The target is a DUF2116 family Zn-ribbon domain-containing protein from Arcobacteraceae.

Target sequence: MTNSCQYCSKKIPISKVFCSAECKESFFQKIAISVPKPFVKKLYFFCSEEQKEYEIKTFAQRHNWHEKLVTEKIKELFEEYYQCG

Starting minibinder sequence: NNSSGESPKAAARRFLSAMRRVARSKLSKKEKIRRADIALSRLVRVMANHSKKPEVIRGGGERTSKYFEKLIKNGKDRNALLLAEEFVELLFSL

In silico complex, binder last:
């Protein structure tokens, strides 16, 4: 069984998520553009951890993206926005 | 409950004024954090008293307090003030 690159959909070995570092960068940039800033703010100010997980899962499913990758990028955006990493 | 008599908008202005004073001060990081927490707690109390979801307001306060601590400890007082302004905006959008 093979895997498909999360960005370009090219067939790749099952052990990989992206076919190249460039596709990985492009994918995370695509998430960054797609995630509304108000969504990130609501998650980190007013959602419990359980509600935050649910909201991120729902968002990732709507875009057919891996939940863990979306979670990682949203955390990065929040930390970058407020420089609180 | 209006026992304090302070409106949400007045409380927000008082909070932001206090946070600006903290950001401009020459106080230690520990004292800045303590004063920020006092100001935030007072705001949260007023906002929770005027909200149908006071537990959401209090949770937001707890998270914001931790963000203030991180920012002030790292010398990022202006970022803490930016975050305070954002928290106020978000409170009124609930």

All structures and binding outcomes here are computed predictions, unconfirmed by measurement.

## Variant 1

Problem: Binder Lys76, in a loop, hydrogen-bonds to the backbone of target Gln83, while Asn79 on helix 4 grazes target Tyr82 and Gln83. True or false: Lys76Tyr+Asn79Tyr is predicted to outperform the starting design.

Solution: False, it is predicted to underperform, so the start remains the running best. No reliable bound arrangement emerges, leaving the cause unclear.

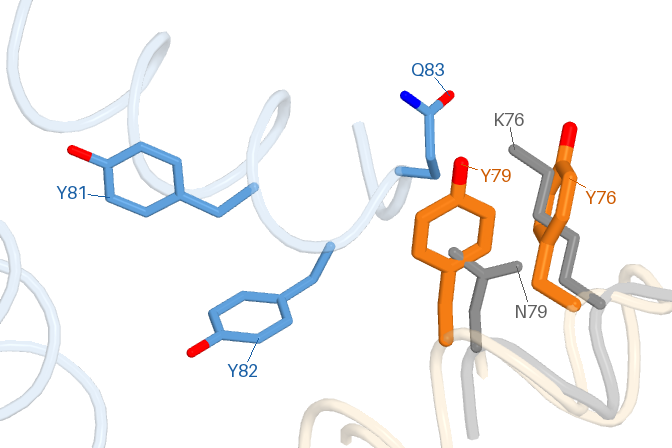
Lys76Tyr+Asn79Tyr, with old side chains gray, new ones orange, and target Tyr81, Tyr82 and Gln83 blue. Here and below, any dashes link polar atoms that lie close in one sampled model; only those that persist from model to model count as bonds in the text.

## Variant 2

Problem: Binder Phe87 on helix 4 rests against target Phe45 and Phe46. Classify the predicted effect of Phe87Lys as affinity-enhancing, affinity-reducing or neutral.

Solution: Affinity-reducing, in the prediction. The binder cannot be placed with confidence, but a charged lysine is probably a poor partner for two nonpolar rings.

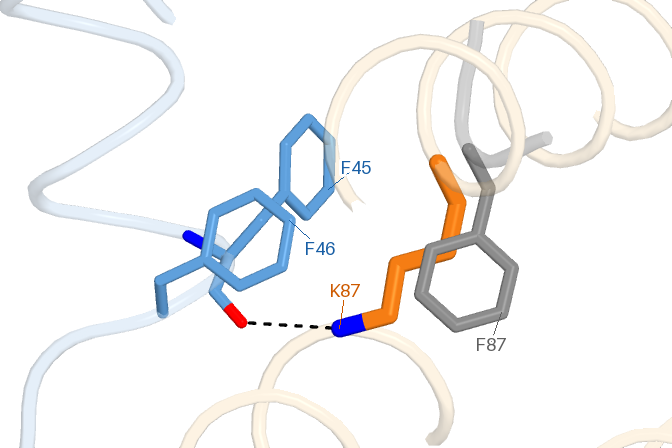
Phe87Lys beside target Phe45 and Phe46.

## Variant 3

Problem: On binder helix 3, Arg63 hydrogen-bonds to the target backbone at Phe45 and Cys47, and Leu71 brushes target Tyr82 through Cys84. A colleague expects Arg63Lys+Leu71His to bind more poorly than the running best. Does the prediction agree?

Solution: Yes, predicted binding is weaker, with no dependable pose. Lysine keeps the charge but may fail to reproduce arginine's branched hydrogen bonding, though His71 could also be responsible.

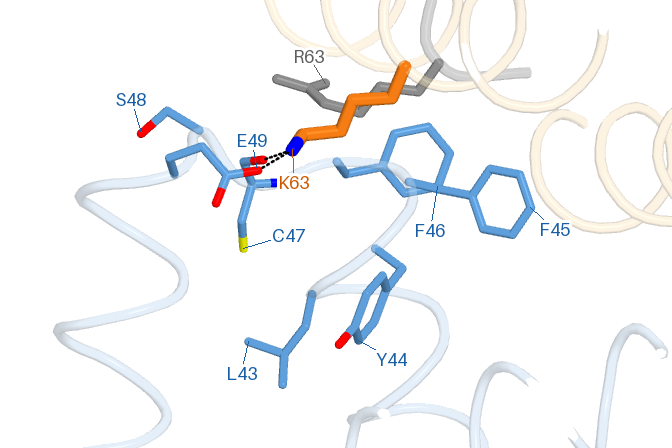
Arg63Lys with target Phe45, Cys47 and their neighbours.

## Variant 4

Problem: Binder Leu83 on helix 4 sits against target Phe45 and Tyr82. True or false: Leu83Met is predicted to outperform the running best.

Solution: True, predicted binding improves, and Met83 is carried forward. It touches the same rings, while binder Asn79 gains contact with target Gln83 and binder Arg63 loses its packing against target Phe45. Flexible, unbranched methionine may fit the rings more comfortably.

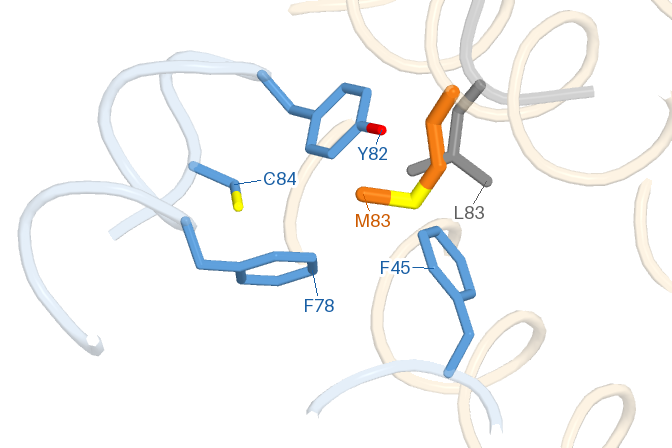
Leu83Met among target Phe45, Phe78, Tyr82 and Cys84.

## Variant 5

Problem: Binder Arg63 bonds to the target backbone at Phe45 and Cys47. Its helix 3 neighbour Tyr67 does so at Tyr44 and also touches target Phe45 and Phe78. How would you classify the predicted effect of Arg63Tyr+Tyr67Phe?

Solution: It is computed to be affinity-reducing. The bound geometry is uncertain, but both changes remove groups that bonded to the target backbone, a plausible cost.

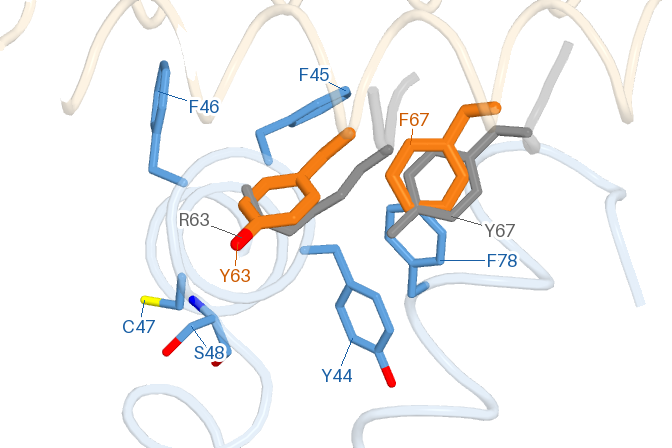
Arg63Tyr+Tyr67Phe near target Tyr44, Phe45, Cys47 and Phe78.

## Variant 6

Problem: Phe87Tyr adds a hydroxyl to a binder ring lying against target Phe45 and Phe46. Is predicted binding poorer, as a colleague suspects?

Solution: Yes, modelled binding weakens. Tyr87 keeps both partners, but binder Asn79 loses contact with target Gln83. As with lysine, this nonpolar patch seems to disfavor a polar group.

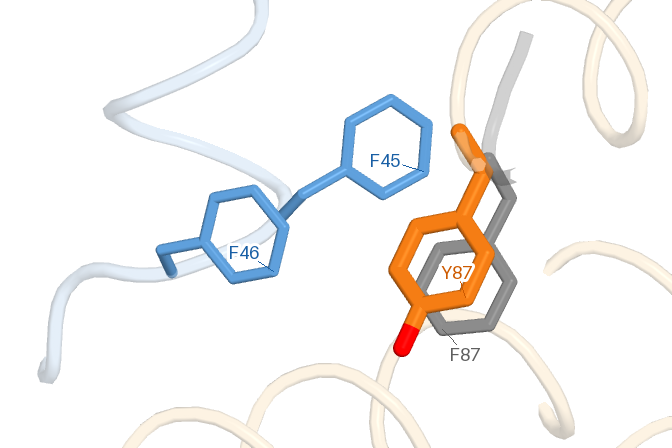
Phe87Tyr against target Phe45 and Phe46.

## Variant 7

Problem: Binder Thr64 on helix 3 touches target Phe45. Glu86 on helix 4 forms a salt bridge with target Lys41 and contacts target Tyr82. True or false: Thr64Trp+Glu86Asp is predicted to outperform the running best.

Solution: True, by a large predicted margin, and both changes are kept. Trp64 still meets Phe45, while Asp86 retains the bridge and adds a hydrogen bond to Tyr82. Binder Tyr67 loses its bond to target Tyr44. The shorter acid may suit both its partners, but its contribution cannot be separated from tryptophan's.

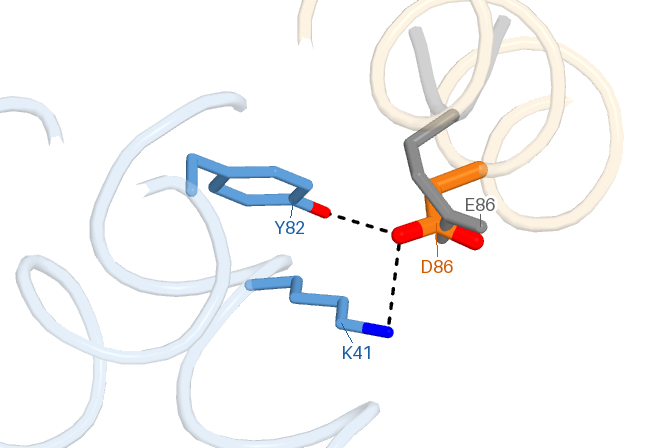
Glu86Asp with target Lys41 and Tyr82.

## Variant 8

Problem: Binder Arg63 holds the target backbone at Phe45 and Cys47, and binder Asp86 bonds to target Lys41 and Tyr82. Classify Arg63Leu+Asp86Val by predicted affinity.

Solution: Strongly affinity-reducing, as computed, and no trustworthy pose is found. Neither new side chain can form hydrogen bonds or salt bridges, so two polar anchors probably disappear together.

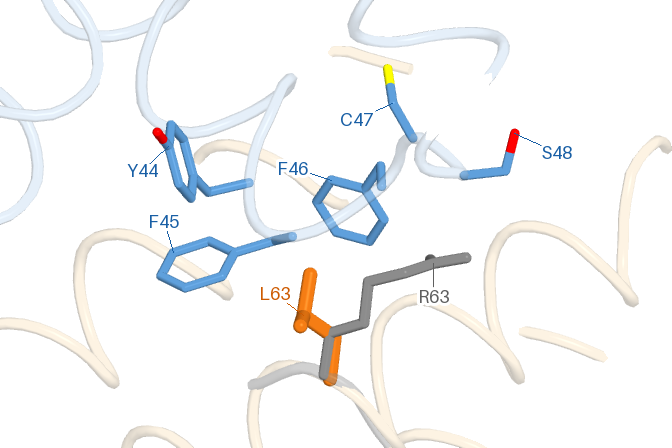
Arg63Leu, laid onto the earlier design's pose, beside target Tyr44 through Ser48.

## Variant 9

Problem: Binder Gly60 on helix 3 scarcely reaches target Phe45 and Phe46, and binder Lys76 now only grazes target Gln83. A colleague expects poorer binding from Gly60Val+Lys76Asn. Do you agree?

Solution: Predicted binding is indeed far weaker. Val60 meets Phe46, Asn76 has no lasting target contact, and binder Arg63 switches its backbone bond from target Phae45 to Phe46. Added bulk at 60 may shift the helix, although the loop change could contribute.

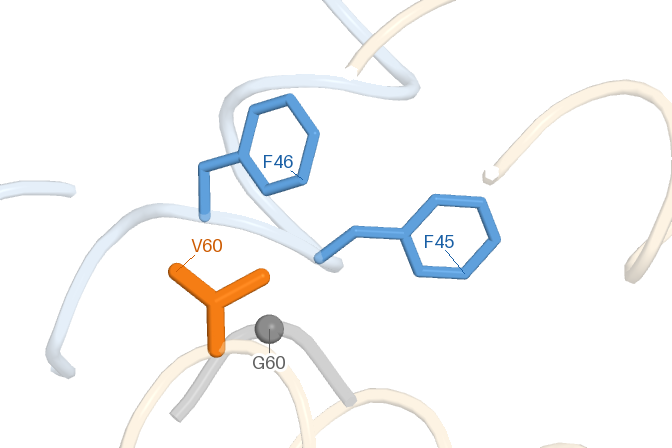
Gly60Val beside target Phe45 and Phe46.

## Variant 10

Problem: Binder Asn79 now hydrogen-bonds to the backbone of target Tyr82, and binder Met83 touches target Phe45 and Tyr82. True or false: Asn79Ile+Met83Val is predicted to outperform the running best.

Solution: False, it is predicted to fall far behind. Ile79 contacts target Tyr82 and Gln83 without the hydrogen bond. Val83 keeps both partners, but binder Trp64 loses target Phe45 and binder Leu71 loses target Cys84. The missing bond and shorter valine may both loosen the fit.

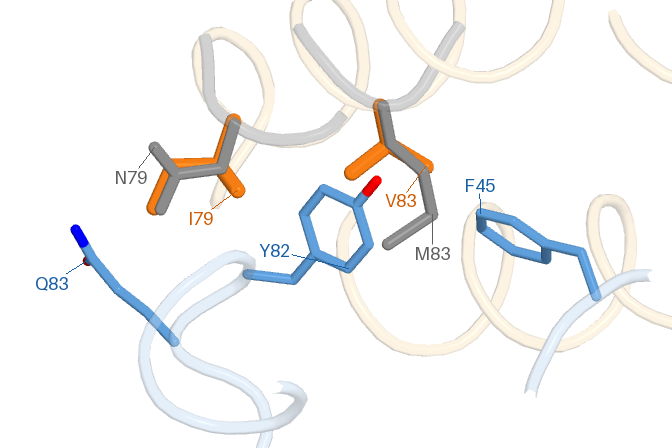
Asn79Ile+Met83Val with target Phe45, Tyr82 and Gln83.

## Variant 11

Problem: Binder Tyr67 lies against target Phe45 and Phe78, while Leu90 on helix 4 contacts target Pro38, Lys41, Lys42, Phe45 and Phe46. Is Tyr67Gln+Leu90Glu predicted to enhance affinity, reduce it or be neutral?

Solution: It reduces predicted affinity. Glu90 gains a salt bridge with Lys42, but Gln67 loses Phe45, as does the backbone bond from binder Arg63. Removing a ring and placing charge beside phenylalanines may outweigh the new bridge.

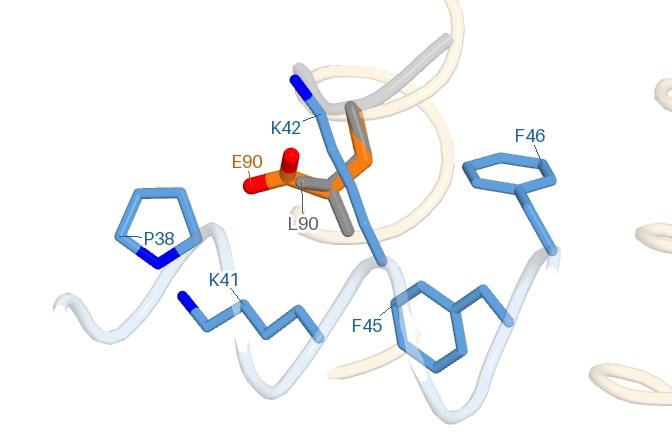
Leu90Glu among target Pro38, Lys41, Lys42, Phe45 and Phe46.

## Variant 12

Problem: Binder Leu71 rests on target Cys84. Would Leu71Arg weaken predicted binding, as a colleague thinks?

Solution: Yes, computed binding declines. Arg71 leaves Cys84, forming a salt bridge with target Glu79 and a hydrogen bond to the backbone of target Tyr82. These may not repay the cost of stripping water from a long, charged side chain and holding it still.

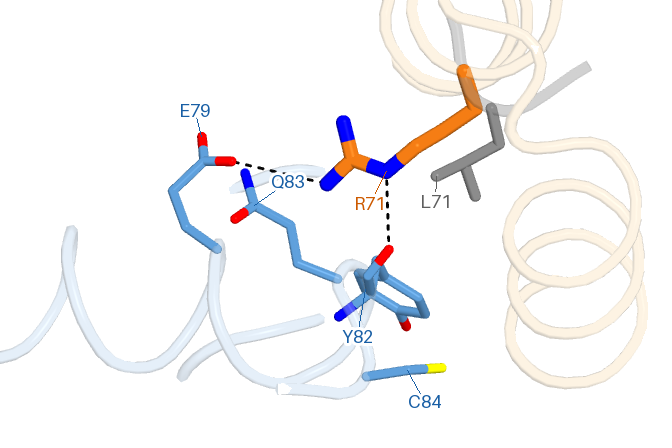
Leu71Arg near target Glu79, Tyr82, Gln83 and Cys84.

## Variant 13

Problem: Binder Trp64 touches target Phe45, and binder Leu90 spans target Pro38, Lys41, Lys42, Phe45 and Phe46. True or false: Trp64Ile+Leu90Thr is predicted to outperform the running best.

Solution: True, predicted binding strengthens, and this becomes the running best. Ile64 keeps Phe45, and Thr90 keeps Lys42, Phe45 and Phe46. Target Phe45 trades packing with binder Arg63 and Tyr67 for binder Phe87, while binder Met83 reaches target Phe78. Smaller side chains may let helix 4 settle better, though neither change is tested alone.

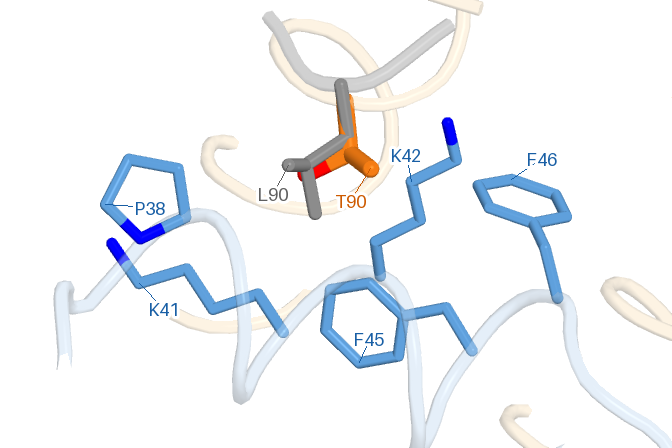
Leu90Thr with target Pro38, Lys41, Lys42, Phe45 and Phe46.

## Variant 14

Problem: Binder Asn79 bonds to the backbone of target Tyr82, and the binder's terminal Leu94 touches target Lys42 and Phe46. Classify the predicted effect of Asn79Gln+Leu94Phe.

Solution: Affinity-reducing, as modelled. Gln79 exchanges the backbone bond for one to target Gln83, while Phe94 keeps the same partners. The longer amide may overshoot the backbone, but a cost from the larger ring is also possible.

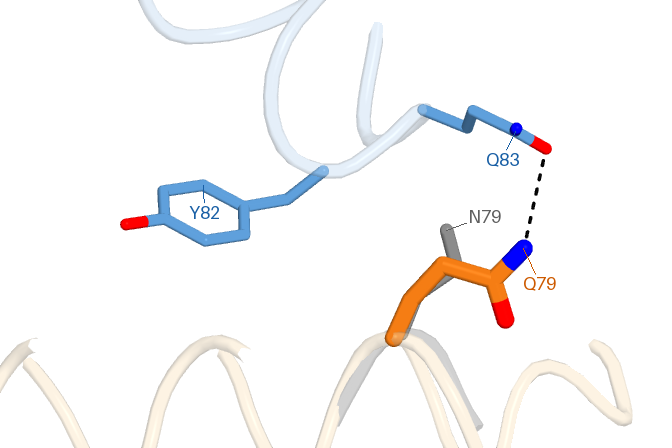
Asn79Gln beside target Tyr82 and Gln83.

## Variant 15

Problem: Binder Leu82 on helix 4 leans on target Tyr82. A colleague expects Leu82Ala to bind more poorly. What is your opinion?

Solution: Predicted binding is comparable, and the running best keeps leucine. Ala82 hardly reaches the tyrosine, suggesting that this contact contributes little.

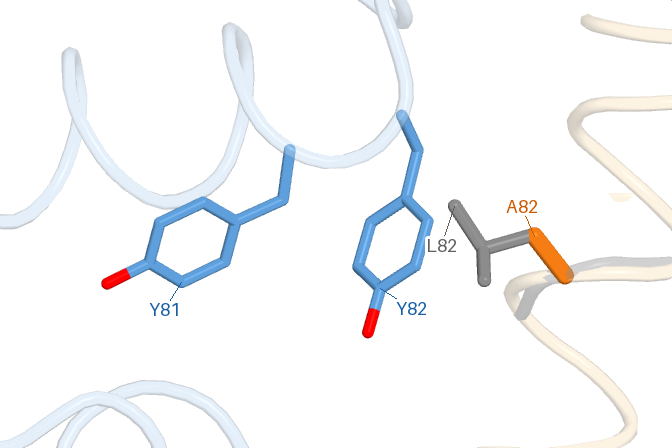
Binder Leu82Ala near target Tyr81 and Tyr82.

## Variant 16

Problem: Binder Lys70 on helix 3 hydrogen-bonds to the target backbone at Cys84 and Gly85. True or false: Lys70Leu is predicted to outperform the running best.

Solution: False, the two roughly tie in the prediction, and Lys70 stays. Leu70 gives up the bonds and nestles against Cys84. Bonds to a chain end may be worth little, or the nonpolar contact may compensate.

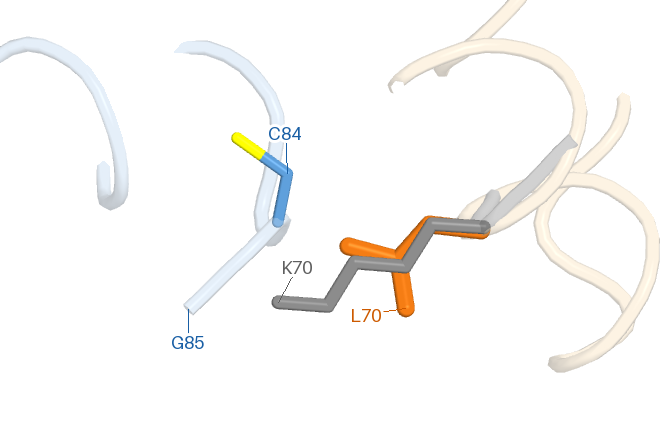
Lys70Leu with target Cys84 and Gly85.

## Variant 17

Problem: Binder Leu82 contacts target Tyr82, while binder Asp86 bonds to that tyrosine and pairs with target Lys41. How would you classify Leu82Phe+Asp86Leu by predicted affinity?

Solution: Predicted affinity is greatly reduced. Phe82 spreads across target Tyr82, Gln83 and Cys84, while binder Tyr67, Lys70 and Leu71 lose their links to Cys84. Leu86 touches target Lys41, Phe45 and Tyr81 but makes neither polar bond. Losing the acid probably matters, and the new ring may also crowd helix 3 away.

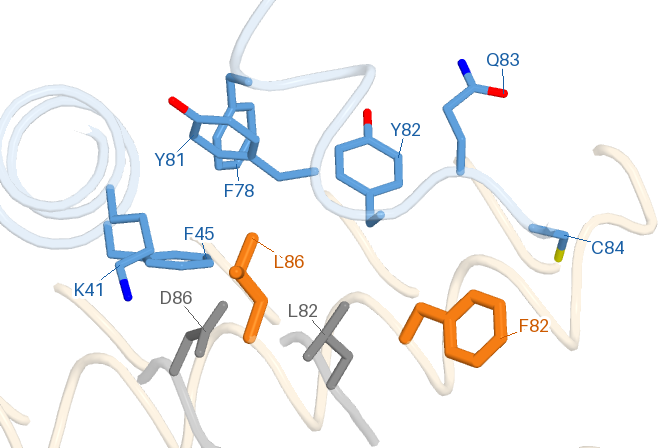
Leu82Phe+Asp86Leu among target Lys41, Phe45 and Tyr81 through Cys84.

## Variant 18

Problem: Binder Lys76 now hydrogen-bonds to target Gln83, and Leu91 on helix 4 touches target Phe46. Is Lys76Asp+Leu91Phe predicted to bind more poorly, as a colleague believes?

Solution: Yes, modelled binding is much weaker. Phe91 keeps Phe46, but Asp76 makes no persistent target contact, and binder Lys70 and Asn79 lose their backbone bonds to target Cys84 and Tyr82, respectively. Either the short acid or the bulkier ring could be disturbing the hold on the target's tail.

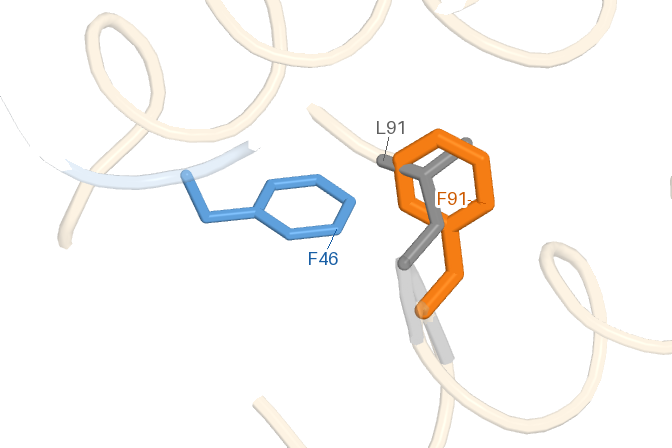
Leu91Phe beside target Phe46.

## Variant 19

Problem: Binder Asp86 has a salt bridge to target Lys41, a hydrogen bond to target Tyr82 and contact with target Phe45. True or false: Asp86Gln is predicted to outperform the running best.

Solution: False, predicted binding drops sharply. Gln86 hydrogen-bonds to Lys41 but loses the bridge and the bond to Tyr82, and binder Leu94 parts from target Lys42. This single change shows that position 86 matters, probably through aspartate's charge and short reach.

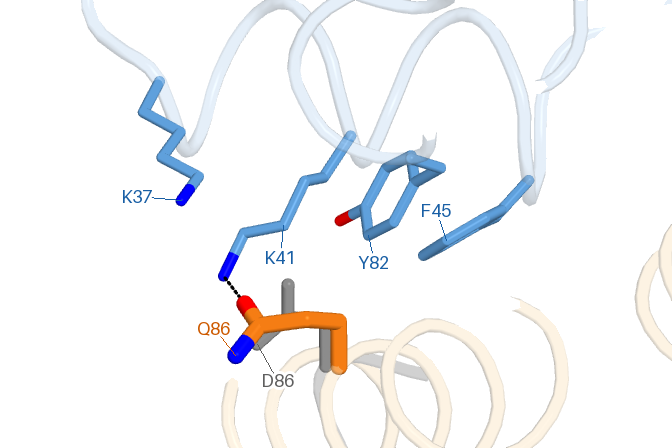
Asp86Gln with target Lys37, Lys41, Phe45 and Tyr82.

## What the predictions favor

The best design overall is variant 13. It differs from the start by Thr64Ile+Leu83Met+Glu86Asp+Leu90Thr and is predicted to bind far better, with a confidently modelled interface.

Final sequence: NNSSGESPKAAARRFLSAMRRVARSKLSKKEKIRRADIALSRLVRVMANHSKKPEVIRGGGERISKYFEKLIKNGKDRNALLMAEDFVETLFSL

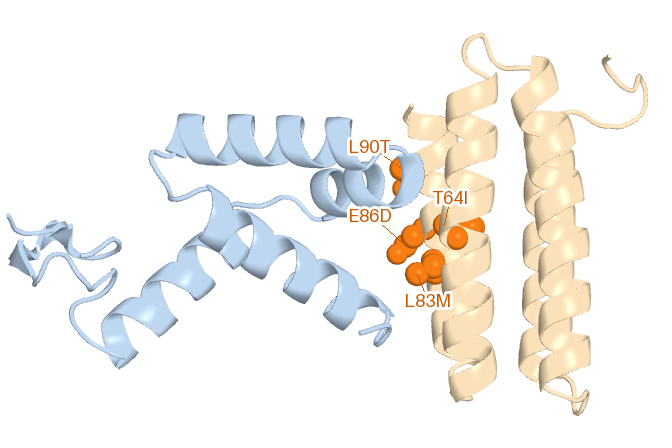
The final complex, with the target pale blue, the binder pale orange and side chains that differ from the start as orange spheres.

The predictions favor a largely nonpolar face on binder helices 3 and 4, covering target Phe45, Phe46, Phe78 and Tyr82. Flexible methionine at 83 and phenylalanine at 87 suit its centre, supported by binder Val56, Ile64, Tyr67, Thr90, Leu91 and Leu94, with Leu71 against target Cys84.

Around that face, they favor well-placed polar groups, most clearly a short acid at 86 for target Lys41 and Tyr82. Paired changes also suggest keeping binder Arg63 and Asn79 for the target backbone, Lys76 for target Gln83, and glycine at 60. Binder positions 70 and 82 tolerate leucine and alanine, respectively.

The predictions disfavor neutralizing position 86, adding polarity at 87 or putting arginine at 71, and, less certainly, bulk at 60 or 91 and an acid at 90. An extra salt bridge does not by itself ensure better predicted binding.